Researcher: The target is a lipocalin-like domain-containing protein from a Flavobacteriales bacterium, possibly just one domain of it: MRYFTFIFLFTTLPFLLLSQNDSTAFDDCEIKKNGIYYAEFDKETNIYIRFHNGDTAVTTSSTNNIRKASKFVHEEFGEEMLMGKYFTNQNNCSLRIKAKNDFGHVKMDGFISNGKLALTVMNMNQNTSKNFVFKFHPVSYIN

The starting design is a 64-residue minibinder: MKSEEFEKLYNEVVELIKEGGLEKLIDAMRFILMLNGDDIEANIEYLKEFKKKVIERIERRKRR

The two are predicted to dock like this:
């Protein structure tokens, strides 16, 4: 009993300590590409962000729900939405998006945290901004 | 009033977009307007520039 109990307690302590060291794991800074990110602007309107392979991001607002929006928030419709590049820094989980079309230019700055995006969304033409927290919704047909 | 000017201009631009077959642009326009929030003057200025660009886009499509 004494040696067996000691061995179990001893082996569990290193496991718990390894779990506590996850605070340095910026590996959770990955942008998910198999779905769509969304944030509520108001009761009827969401802001959507989709990341494509490479460094392309597409964003717009819509009164459509997530399922409908996931079908048209896509780089092939980027001229009718805001499209551009995104950049991440794995050392501090930072995220920057620059997206535009002929009619508007938006910049987003912030962090990836716990699978969410905490972003300041800025209208570059008017230097106005608002803060949003984007959640991720996976979509089975997006890889 | 500025709010009346905004509403008149907004409705005019929405109708122009619909006539031009560019309906998805309404969502992008609303996104920019929402980011400005209560700044009616910024929104009026944006809509004036937006209208100009929509007219130019519609004219380009007619030439093709």
């Amino acid at each position: 009993m004494r040696y067996f109990t000691f061995i179990f307690l001893f082996t569990t302590l290193p496991f718990l300590l390894l779990s506590q060291n996850d605070s340095t794991a910026f590996d959770d800074c990955e942008i998910k590409k198999n779905g769509i990110y969304y944030a509520e602007f108001d009761k009827e309107t969401n802001i959507y962000i989709r990341f494509h392979n490479g460094d392309t991001a597409v964003t717009t607002s819509s009164t459509n729900n997530i399922r409908k929006a996931s079908k048209f928030v896509h780089e092939e419709f980027g001229e009718e939405m805001l499209m551009g590049k995104y950049f991440t820094n794995q050392n501090n989980c930072s995220l920057r998006i620059k997206a535009k079309n002929d009619f508007g230019h938006v910049k987003m700055d912030g962090f990836i945290s716990n699978g969410k995006l905490a972003l300041t969304v800025m209208n570059m033409n008017q230097n106005t901004s608002k803060n949003f927290v984007f959640k991720f919704h996976p979509v089975s047909y997006i890889n | 009033m500025k709010s009346e000017e905004f509403e008149k201009l907004y409705n005019e631009v929405v109708e122009l977009i619909k006539e031009g077959g560019l309906e998805k642009l309404i969502d992008a326009m609303r996104f920019i307007l929402m980011l400005n929030g209560d700044d009616i003057e910024a929104n009026i200025e944006y809509l004036k520039e937006f209208k100009k660009k929509v007219i130019e886009r519609i004219e380009r499509r007619k030439r093709r």

How does it sit?

Modeller: Every structure and binding outcome here comes from computation, and none is measured. The binder's second helix lies across the target's strands, with Phe31 and Leu35 against largely hydrophobic side chains. Its third helix runs past the target loop carrying Asp102 and Phe103.

Researcher: The first step puts proline in place of Lys53 and serine in place of Val54. Both touch the target's Phe103, and Lys53 hydrogen-bonds to its Asp102 backbone. Would this variant lose grip?

Modeller: Yes, its predicted grip loosens sharply, and no reliable pose emerges. Proline probably disrupts the third helix, while serine offers the ring little nonpolar surface. The starting design remains the running best.

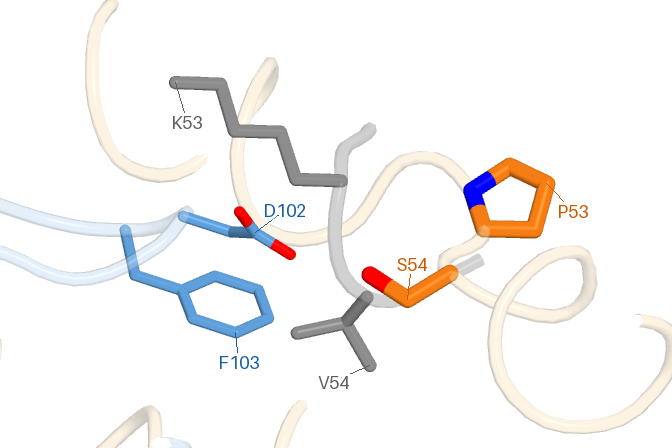
Proline and serine at binder positions 53 and 54, overlaid on the earlier pose, with old side chains gray, new ones orange and the target's Asp102 and Phe103 blue. Only one of the repeated predictions is pictured each time, with dashes for its possible hydrogen bonds; the description keeps to bonds found in a majority of the models.

Researcher: Take tyrosine in place of Leu25, lysine in place of Leu35 and histidine in place of Val54. Leu25 and Val54 touch the target's Phe103, and Leu35 its Val121 and Asn123. Help or harm?

Modeller: Severe harm, by prediction, with no dependable placement. Burying lysine's charge could be costly, though any of the three may be responsible.

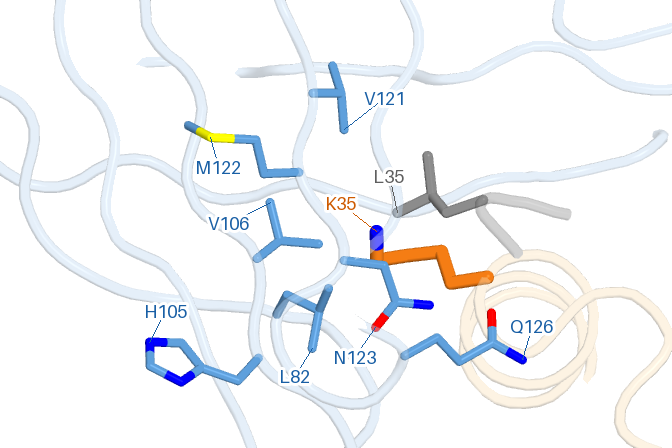
Lysine in place of Leu35, near the target's Val121 and Asn123.

Researcher: Phe31 nestles among the target's Ile47, Thr59, Thr60, Ser61, Leu82 and Val121. Does tryptophan in place of Phe31 favour binding?

Modeller: It strongly disfavours predicted binding, leaving the pose uncertain. The pocket is probably too tight for the larger ring system.

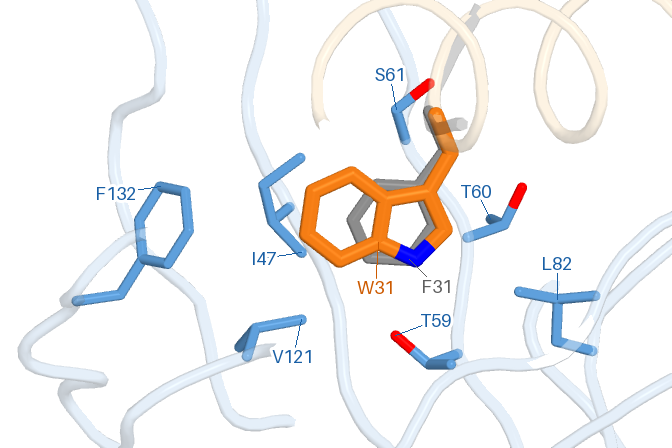
Tryptophan in place of Phe31, among the target's Ile47, Leu82 and Val121.

Researcher: Met34 rests against the target's Phe41 and Thr45. With isoleucine in place of Met34, would the grip weaken?

Modeller: No, the modelled grip tightens greatly, making this the running best. Ile34 keeps only Phe41, but the binder's Phe31 now reaches the target's Met108, and its Asn36 hydrogen-bonds to Gln126. The binder's Ile32 slips off Gly104. A shorter, stiffer side chain may let the helix settle better.

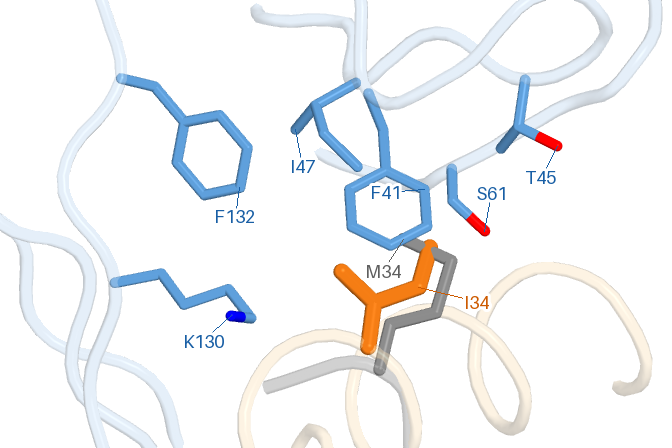
Isoleucine in place of Met34, near the target's Phe41 and Thr45.

Researcher: Consider asparagine in place of Asp27, leucine in place of Ala42 and alanine in place of Ile58. Asp27 meets the target's Ser61 and Ser62, Ala42 has a backbone hydrogen bond to its Gln126, and Ile58 has no lasting contact. Do they help or harm?

Modeller: They help, in the prediction, and all three join the running best. Asn27 keeps the same contacts, Leu42 adds packing against Gln126, and Ala58 stays clear. That packing, or shedding a charge near the target's acidic residues, could explain the gain.

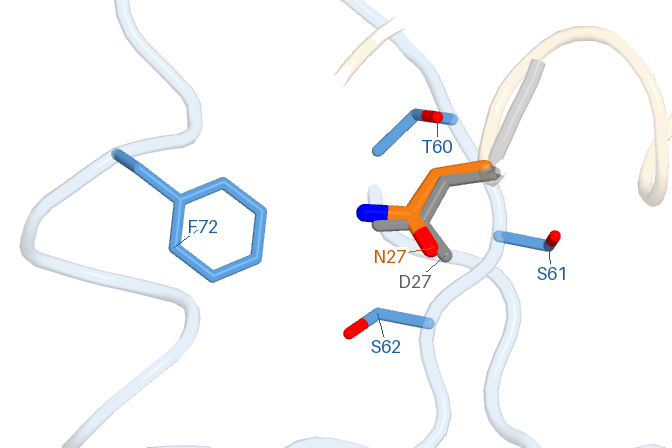
Asparagine in place of Asp27, beside the target's Ser61 and Ser62.

Researcher: Glu23 grazes the target's Glu80, and Phe50 leans on its Phe103. Comment on glutamine in place of Glu23 with asparagine in place of Phe50.

Modeller: The pair heavily disfavours computed binding and yields no trustworthy pose. Losing the contact between aromatic rings is the likelier cause.

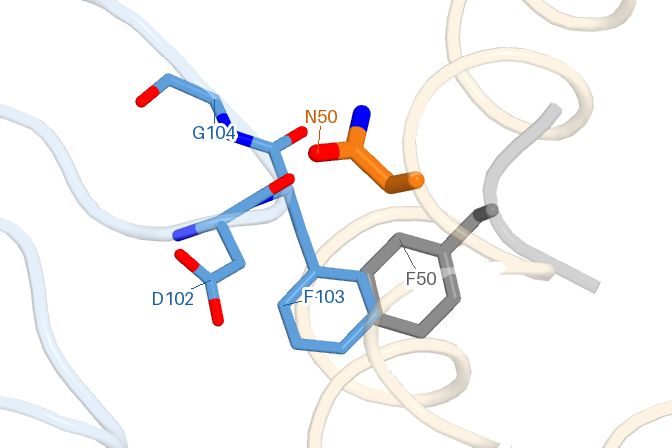
Asparagine in place of Phe50, overlaid on the earlier pose by the target's Phe103.

Researcher: Tyr46 hydrogen-bonds to the backbone of the target's Phe103. Would methionine in place of Tyr46 cost grip?

Modeller: Yes, a great deal of predicted grip. Met46 lies against the target's Gln126 instead, and the binder's Asn36 and Leu42 lose their hydrogen bonds to that residue. Tyrosine's hydroxyl probably helps hold the third helix in position.

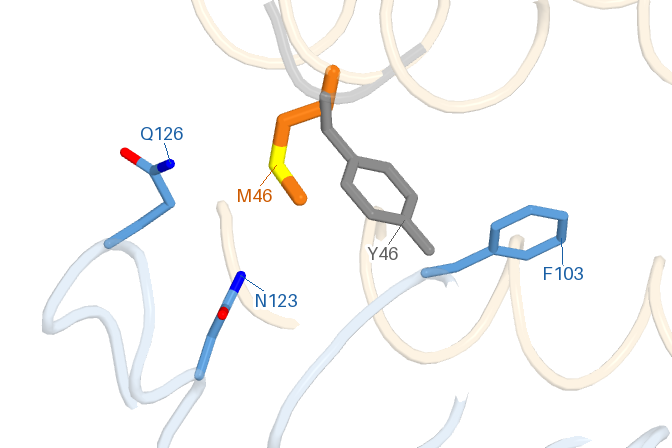
Methionine in place of Tyr46, with the target's Phe103 and Gln126.

Researcher: What about lysine in place of Glu23, at the fringe of the target's Glu80, and isoleucine in place of Leu42, against its Gln126? Help or harm?

Modeller: Neither, really: predicted binding is about level, so the running best stands. Lys23 gains a backbone hydrogen bond to Glu80. Ile42 still touches Gln126, but both it and the binder's Asn36 lose their hydrogen bonds there. Gains and losses may cancel.

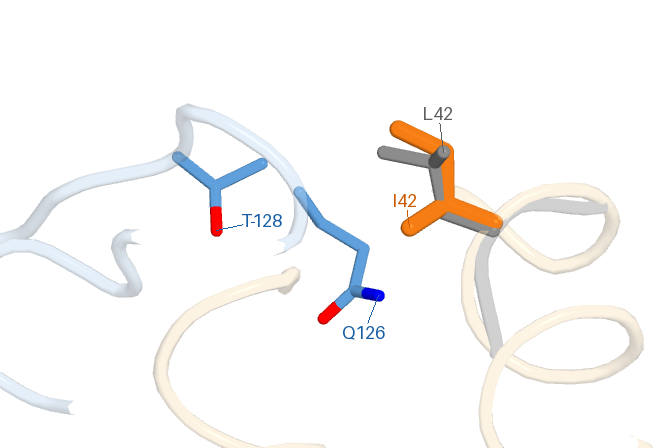
Isoleucine in place of Leu42, near the target's Gln126 and Thr128.

Researcher: Does aspartate in place of Glu23, with threonine in place of Ile34, favour binding? The old residues brush the target's Glu80 and rest on its Phe41, respectively.

Modeller: They strongly disfavour it in the model. Asp23 has no stable contact, while Thr34 keeps Phe41 and adds a backbone hydrogen bond to the target's Lys130. Threonine is branched like isoleucine, so its smaller, more polar surface may be the trouble.

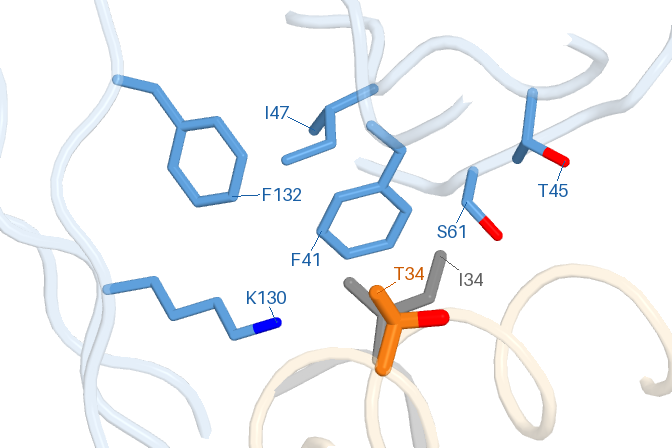
Threonine in place of Ile34, near the target's Phe41 and Lys130.

Researcher: Ile32 only skims the target's Gly104, Val106, Asn123 and Gln126, and Leu42 sits against Gln126. Would glutamine in place of Ile32 and lysine in place of Leu42 loosen the grip?

Modeller: Yes, the expected grip is far looser. Yet Gln32 hydrogen-bonds to Asn123, and Lys42 adds a hydrogen bond to Gln126's backbone, so the contacts don't explain it. Stripping water from these polar groups may cost more than the bonds repay.

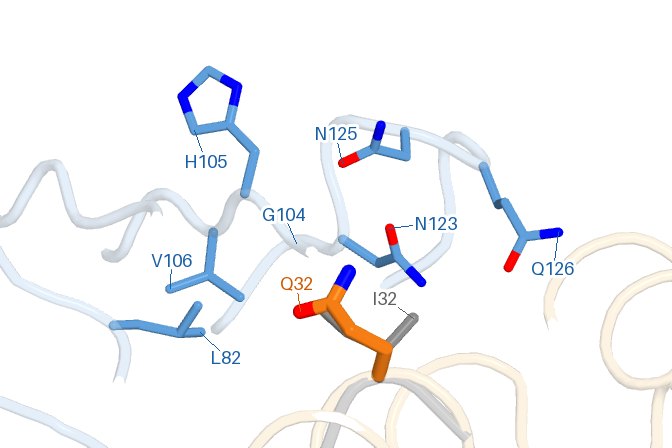
Glutamine in place of Ile32, near the target's Gly104, Val106 and Asn123.

Researcher: Take threonine in place of Arg30, histidine in place of Asn36 and glutamine in place of Tyr46. Arg30 hardly meets the target's Ser61 and Thr63, Asn36 hydrogen-bonds to its Asn123, Gln126 and Thr128, and Tyr46 to its Phe103 backbone. Helpful or harmful?

Modeller: Very harmful to predicted binding, with no settled pose. Histidine and glutamine can both form hydrogen bonds, but perhaps not with the geometry needed here.

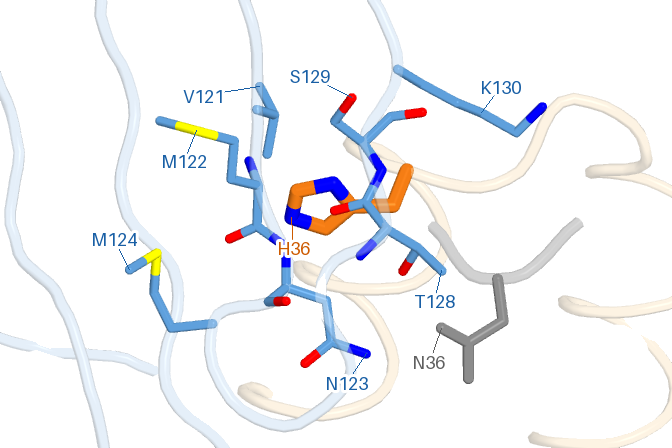
Histidine in place of Asn36, overlaid on the earlier pose by the target's Asn123 and Thr128.

Researcher: Comment on tyrosine in place of Ile34, arginine in place of Leu35 and methionine in place of Leu42. The old residues touch the target's Phe41, Val121 and Gln126, respectively.

Modeller: They greatly disfavour modelled binding, and the placement is unreliable. Extra bulk and a charge plausibly fit badly against the nonpolar strand surface.

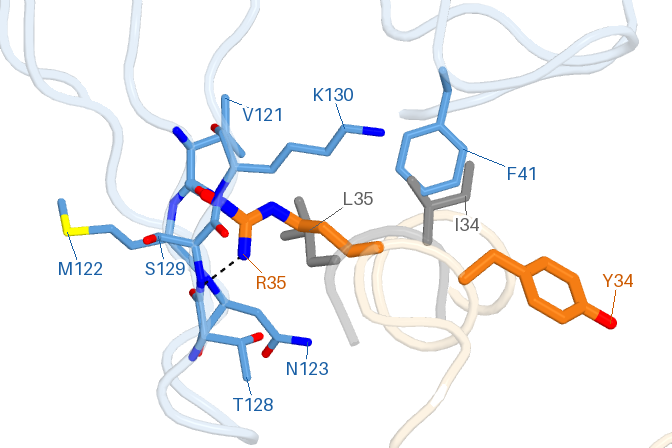
Tyrosine and arginine at binder positions 34 and 35, near the target's Phe41 and Val121.

Researcher: Lys24 lies along the target's Phe77 and Glu80, Ile32 skims its Gly104, and Tyr46 bonds to its Phe103 backbone. Would valine in place of Lys24, leucine in place of Ile32 and serine in place of Tyr46 lose grip?

Modeller: Yes, the computed grip loosens. Val24 trades Phe77 for the target's Met81, Leu32 reaches Phe103 and Gly104, and Ser46 hydrogen-bonds to Gln126 instead. As with methionine at 46, the binder's Asn36 and Leu42 lose their bonds to Gln126, which makes the missing tyrosine a suspect.

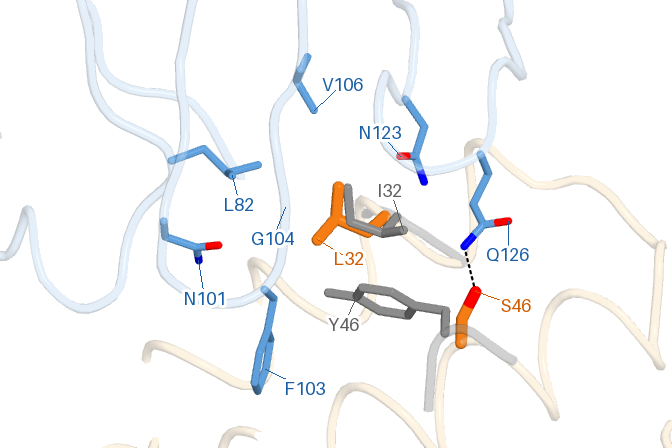
Leucine and serine at binder positions 32 and 46, near the target's Phe103, Gly104 and Gln126.

Researcher: Now tyrosine in place of Lys24, histidine in place of Phe31 and leucine in place of Tyr46. These alter the contacts with the target's Phe77, its Leu82 pocket and its Phe103 backbone. Help or harm?

Modeller: Heavy predicted harm, without a credible pose. Histidine may be too polar for the pocket, and leucine lacks tyrosine's hydroxyl, but the effects can't be separated.

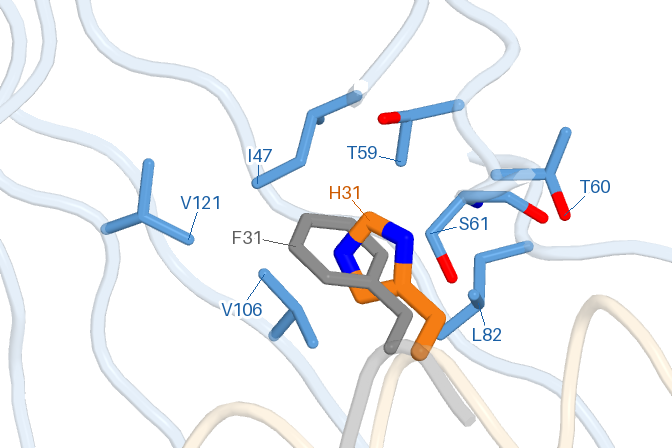
Histidine in place of Phe31, among the target's Ile47, Leu82 and Val121.

Researcher: Leu42 touches the target's Gln126 and bonds to it through the backbone. Does asparagine in place of Leu42 favour binding?

Modeller: It disfavours predicted binding. Asn42 keeps the same contacts, so they offer no explanation. Leucine may simply support the helix better or bury more nonpolar surface.

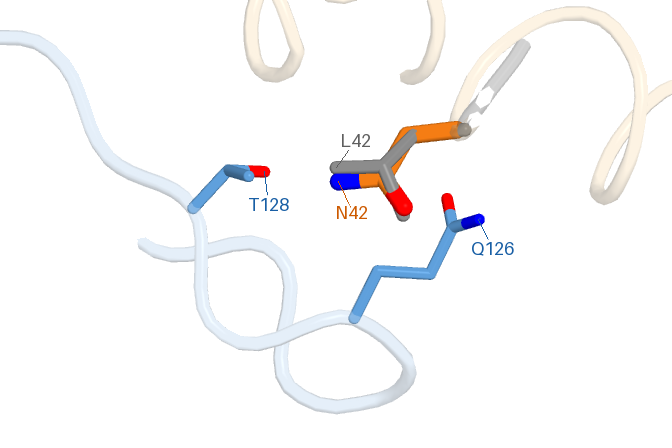
Asparagine in place of Leu42, beside the target's Gln126 and Thr128.

Researcher: Leu22 touches the target's Glu80, Ala28 its Thr60 and Met81, and Leu35 its Val121 and Asn123. Would histidine in place of Leu22, lysine in place of Ala28 and threonine in place of Leu35 weaken the grip?

Modeller: Yes, drastically in the model, leaving no convincing pose. Lysine may crowd a space suited to alanine, and threonine may underfill leucine's.

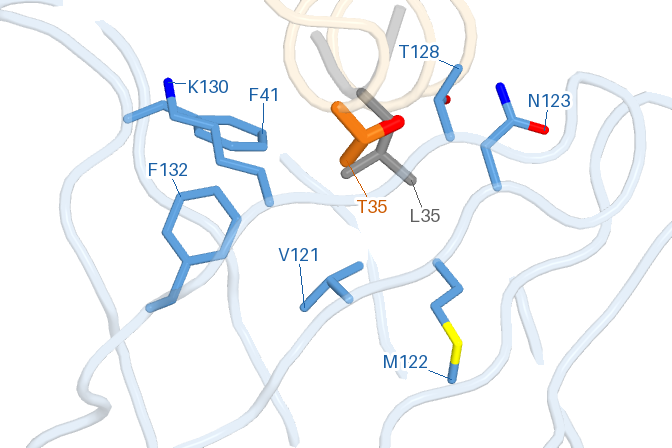
Threonine in place of Leu35, near the target's Val121, Asn123 and Phe132.

Researcher: Tell me plainly about isoleucine in place of Phe31, whose ring reaches the target's Met108 and Val121.

Modeller: It harms predicted binding, though less than tryptophan does. Ile31 keeps the target's Ile47 and Leu82 and gains Phe41, but loses Thr59, Met108 and Val121. Being hydrophobic seems insufficient without the right size and shape.

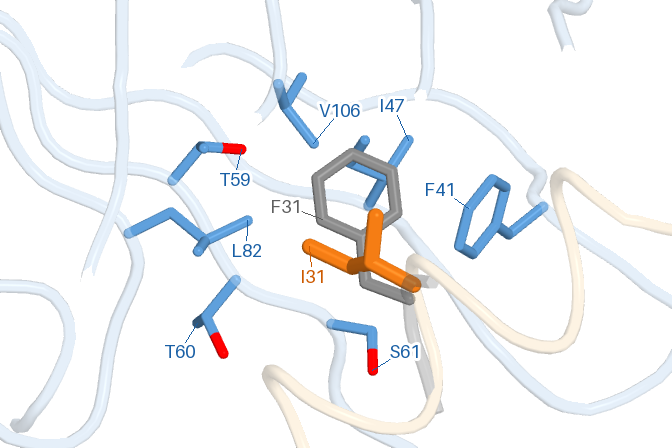
Isoleucine in place of Phe31, among the target's Phe41, Ile47 and Leu82.

Researcher: Comment on leucine in place of Lys24, which lies along the target's Phe77 and Glu80, with methionine in place of Ile32, which skims its Gly104 and Val106.

Modeller: They favour predicted binding, and this becomes the running best. Leu24 adds the target's Phe72 and a backbone hydrogen bond to Glu80. Met32 settles against Gly104, Val106, Asn123 and Asn125, with a backbone bond to Asn123. Both plausibly improve nonpolar packing, though neither can be credited alone.

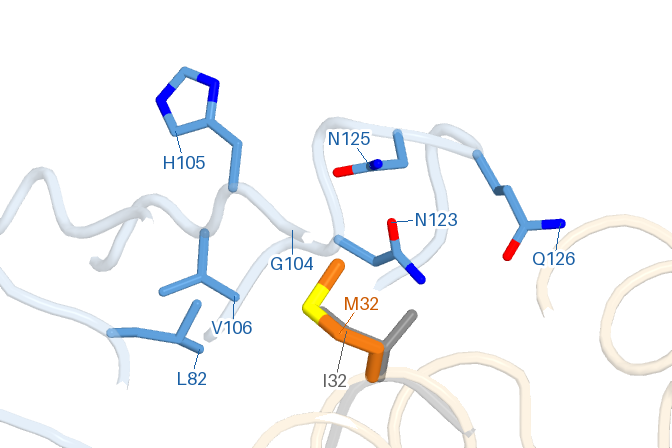
Methionine in place of Ile32, near the target's Gly104, Val106, Asn123 and Asn125.

Researcher: Arg30 grazes the target's Ser61 and Thr63, Ile34 touches its Phe41, and Lys53 its Asp102 and Phe103. Would tyrosine in place of Arg30, leucine in place of Ile34 and tyrosine in place of Lys53 lose grip?

Modeller: Yes, the predicted grip is far weaker and the pose doubtful. Removing positive charge near an acidic surface or reshaping position 34 could each contribute.

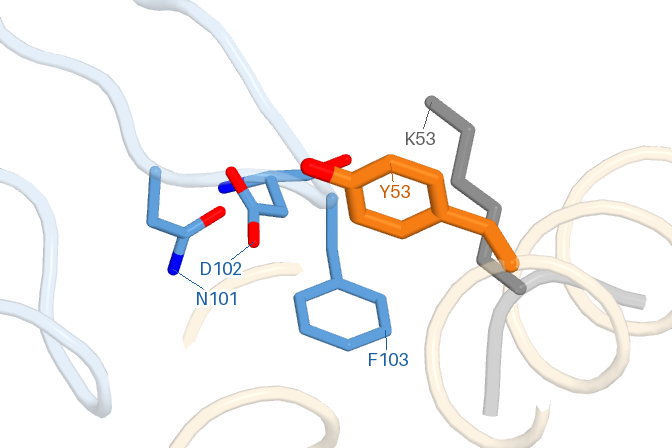
Tyrosine in place of Lys53, overlaid on the earlier pose by the target's Asp102 and Phe103.

Researcher: Which design comes out best overall?

Modeller: The one carrying Leu24, Asn27, Met32, Ile34, Leu42 and Ala58. It has a confidently modelled interface and is predicted to bind far better than the start: MKSEEFEKLYNEVVELIKEGGLELLINAMRFMLILNGDDIELNIEYLKEFKKKVIERAERRKRR

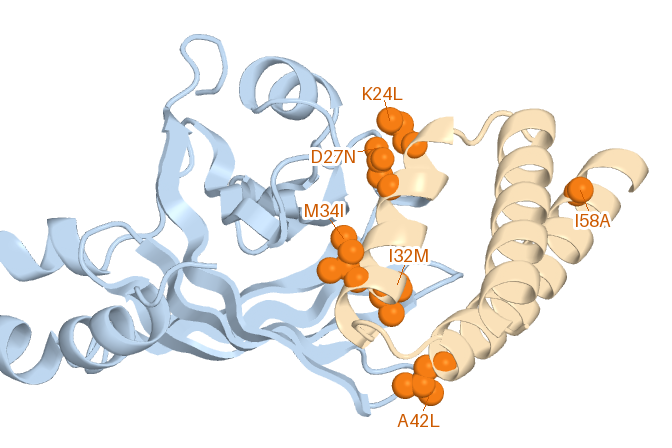
The final complex, with the target pale blue, the binder pale orange and side chains differing from the start as orange spheres.

Researcher: What does this target want from a binder?

Modeller: The predictions favour a closely fitted hydrophobic second helix: phenylalanine at 31 in the target's Ile47, Leu82 and Val121 pocket, isoleucine at 34 against its Phe41, and leucine at 35. On the third helix they favour Tyr46 bonding to the target's Phe103 backbone, and leucine over asparagine at 42.

Less certainly, since the evidence comes from combined changes or contacts alone, they favour the binder's Leu24, Asn27 and Met32, a small residue at 28, and Asn36 for hydrogen bonds. Its Leu25, Phe50 and Val54 surround the target's Phe103, while its Lys53 and Arg57 face Asp102.

They argue against resizing position 31, removing Tyr46, putting proline in the third helix, or making the nonpolar contacts polar, even where that adds hydrogen bonds.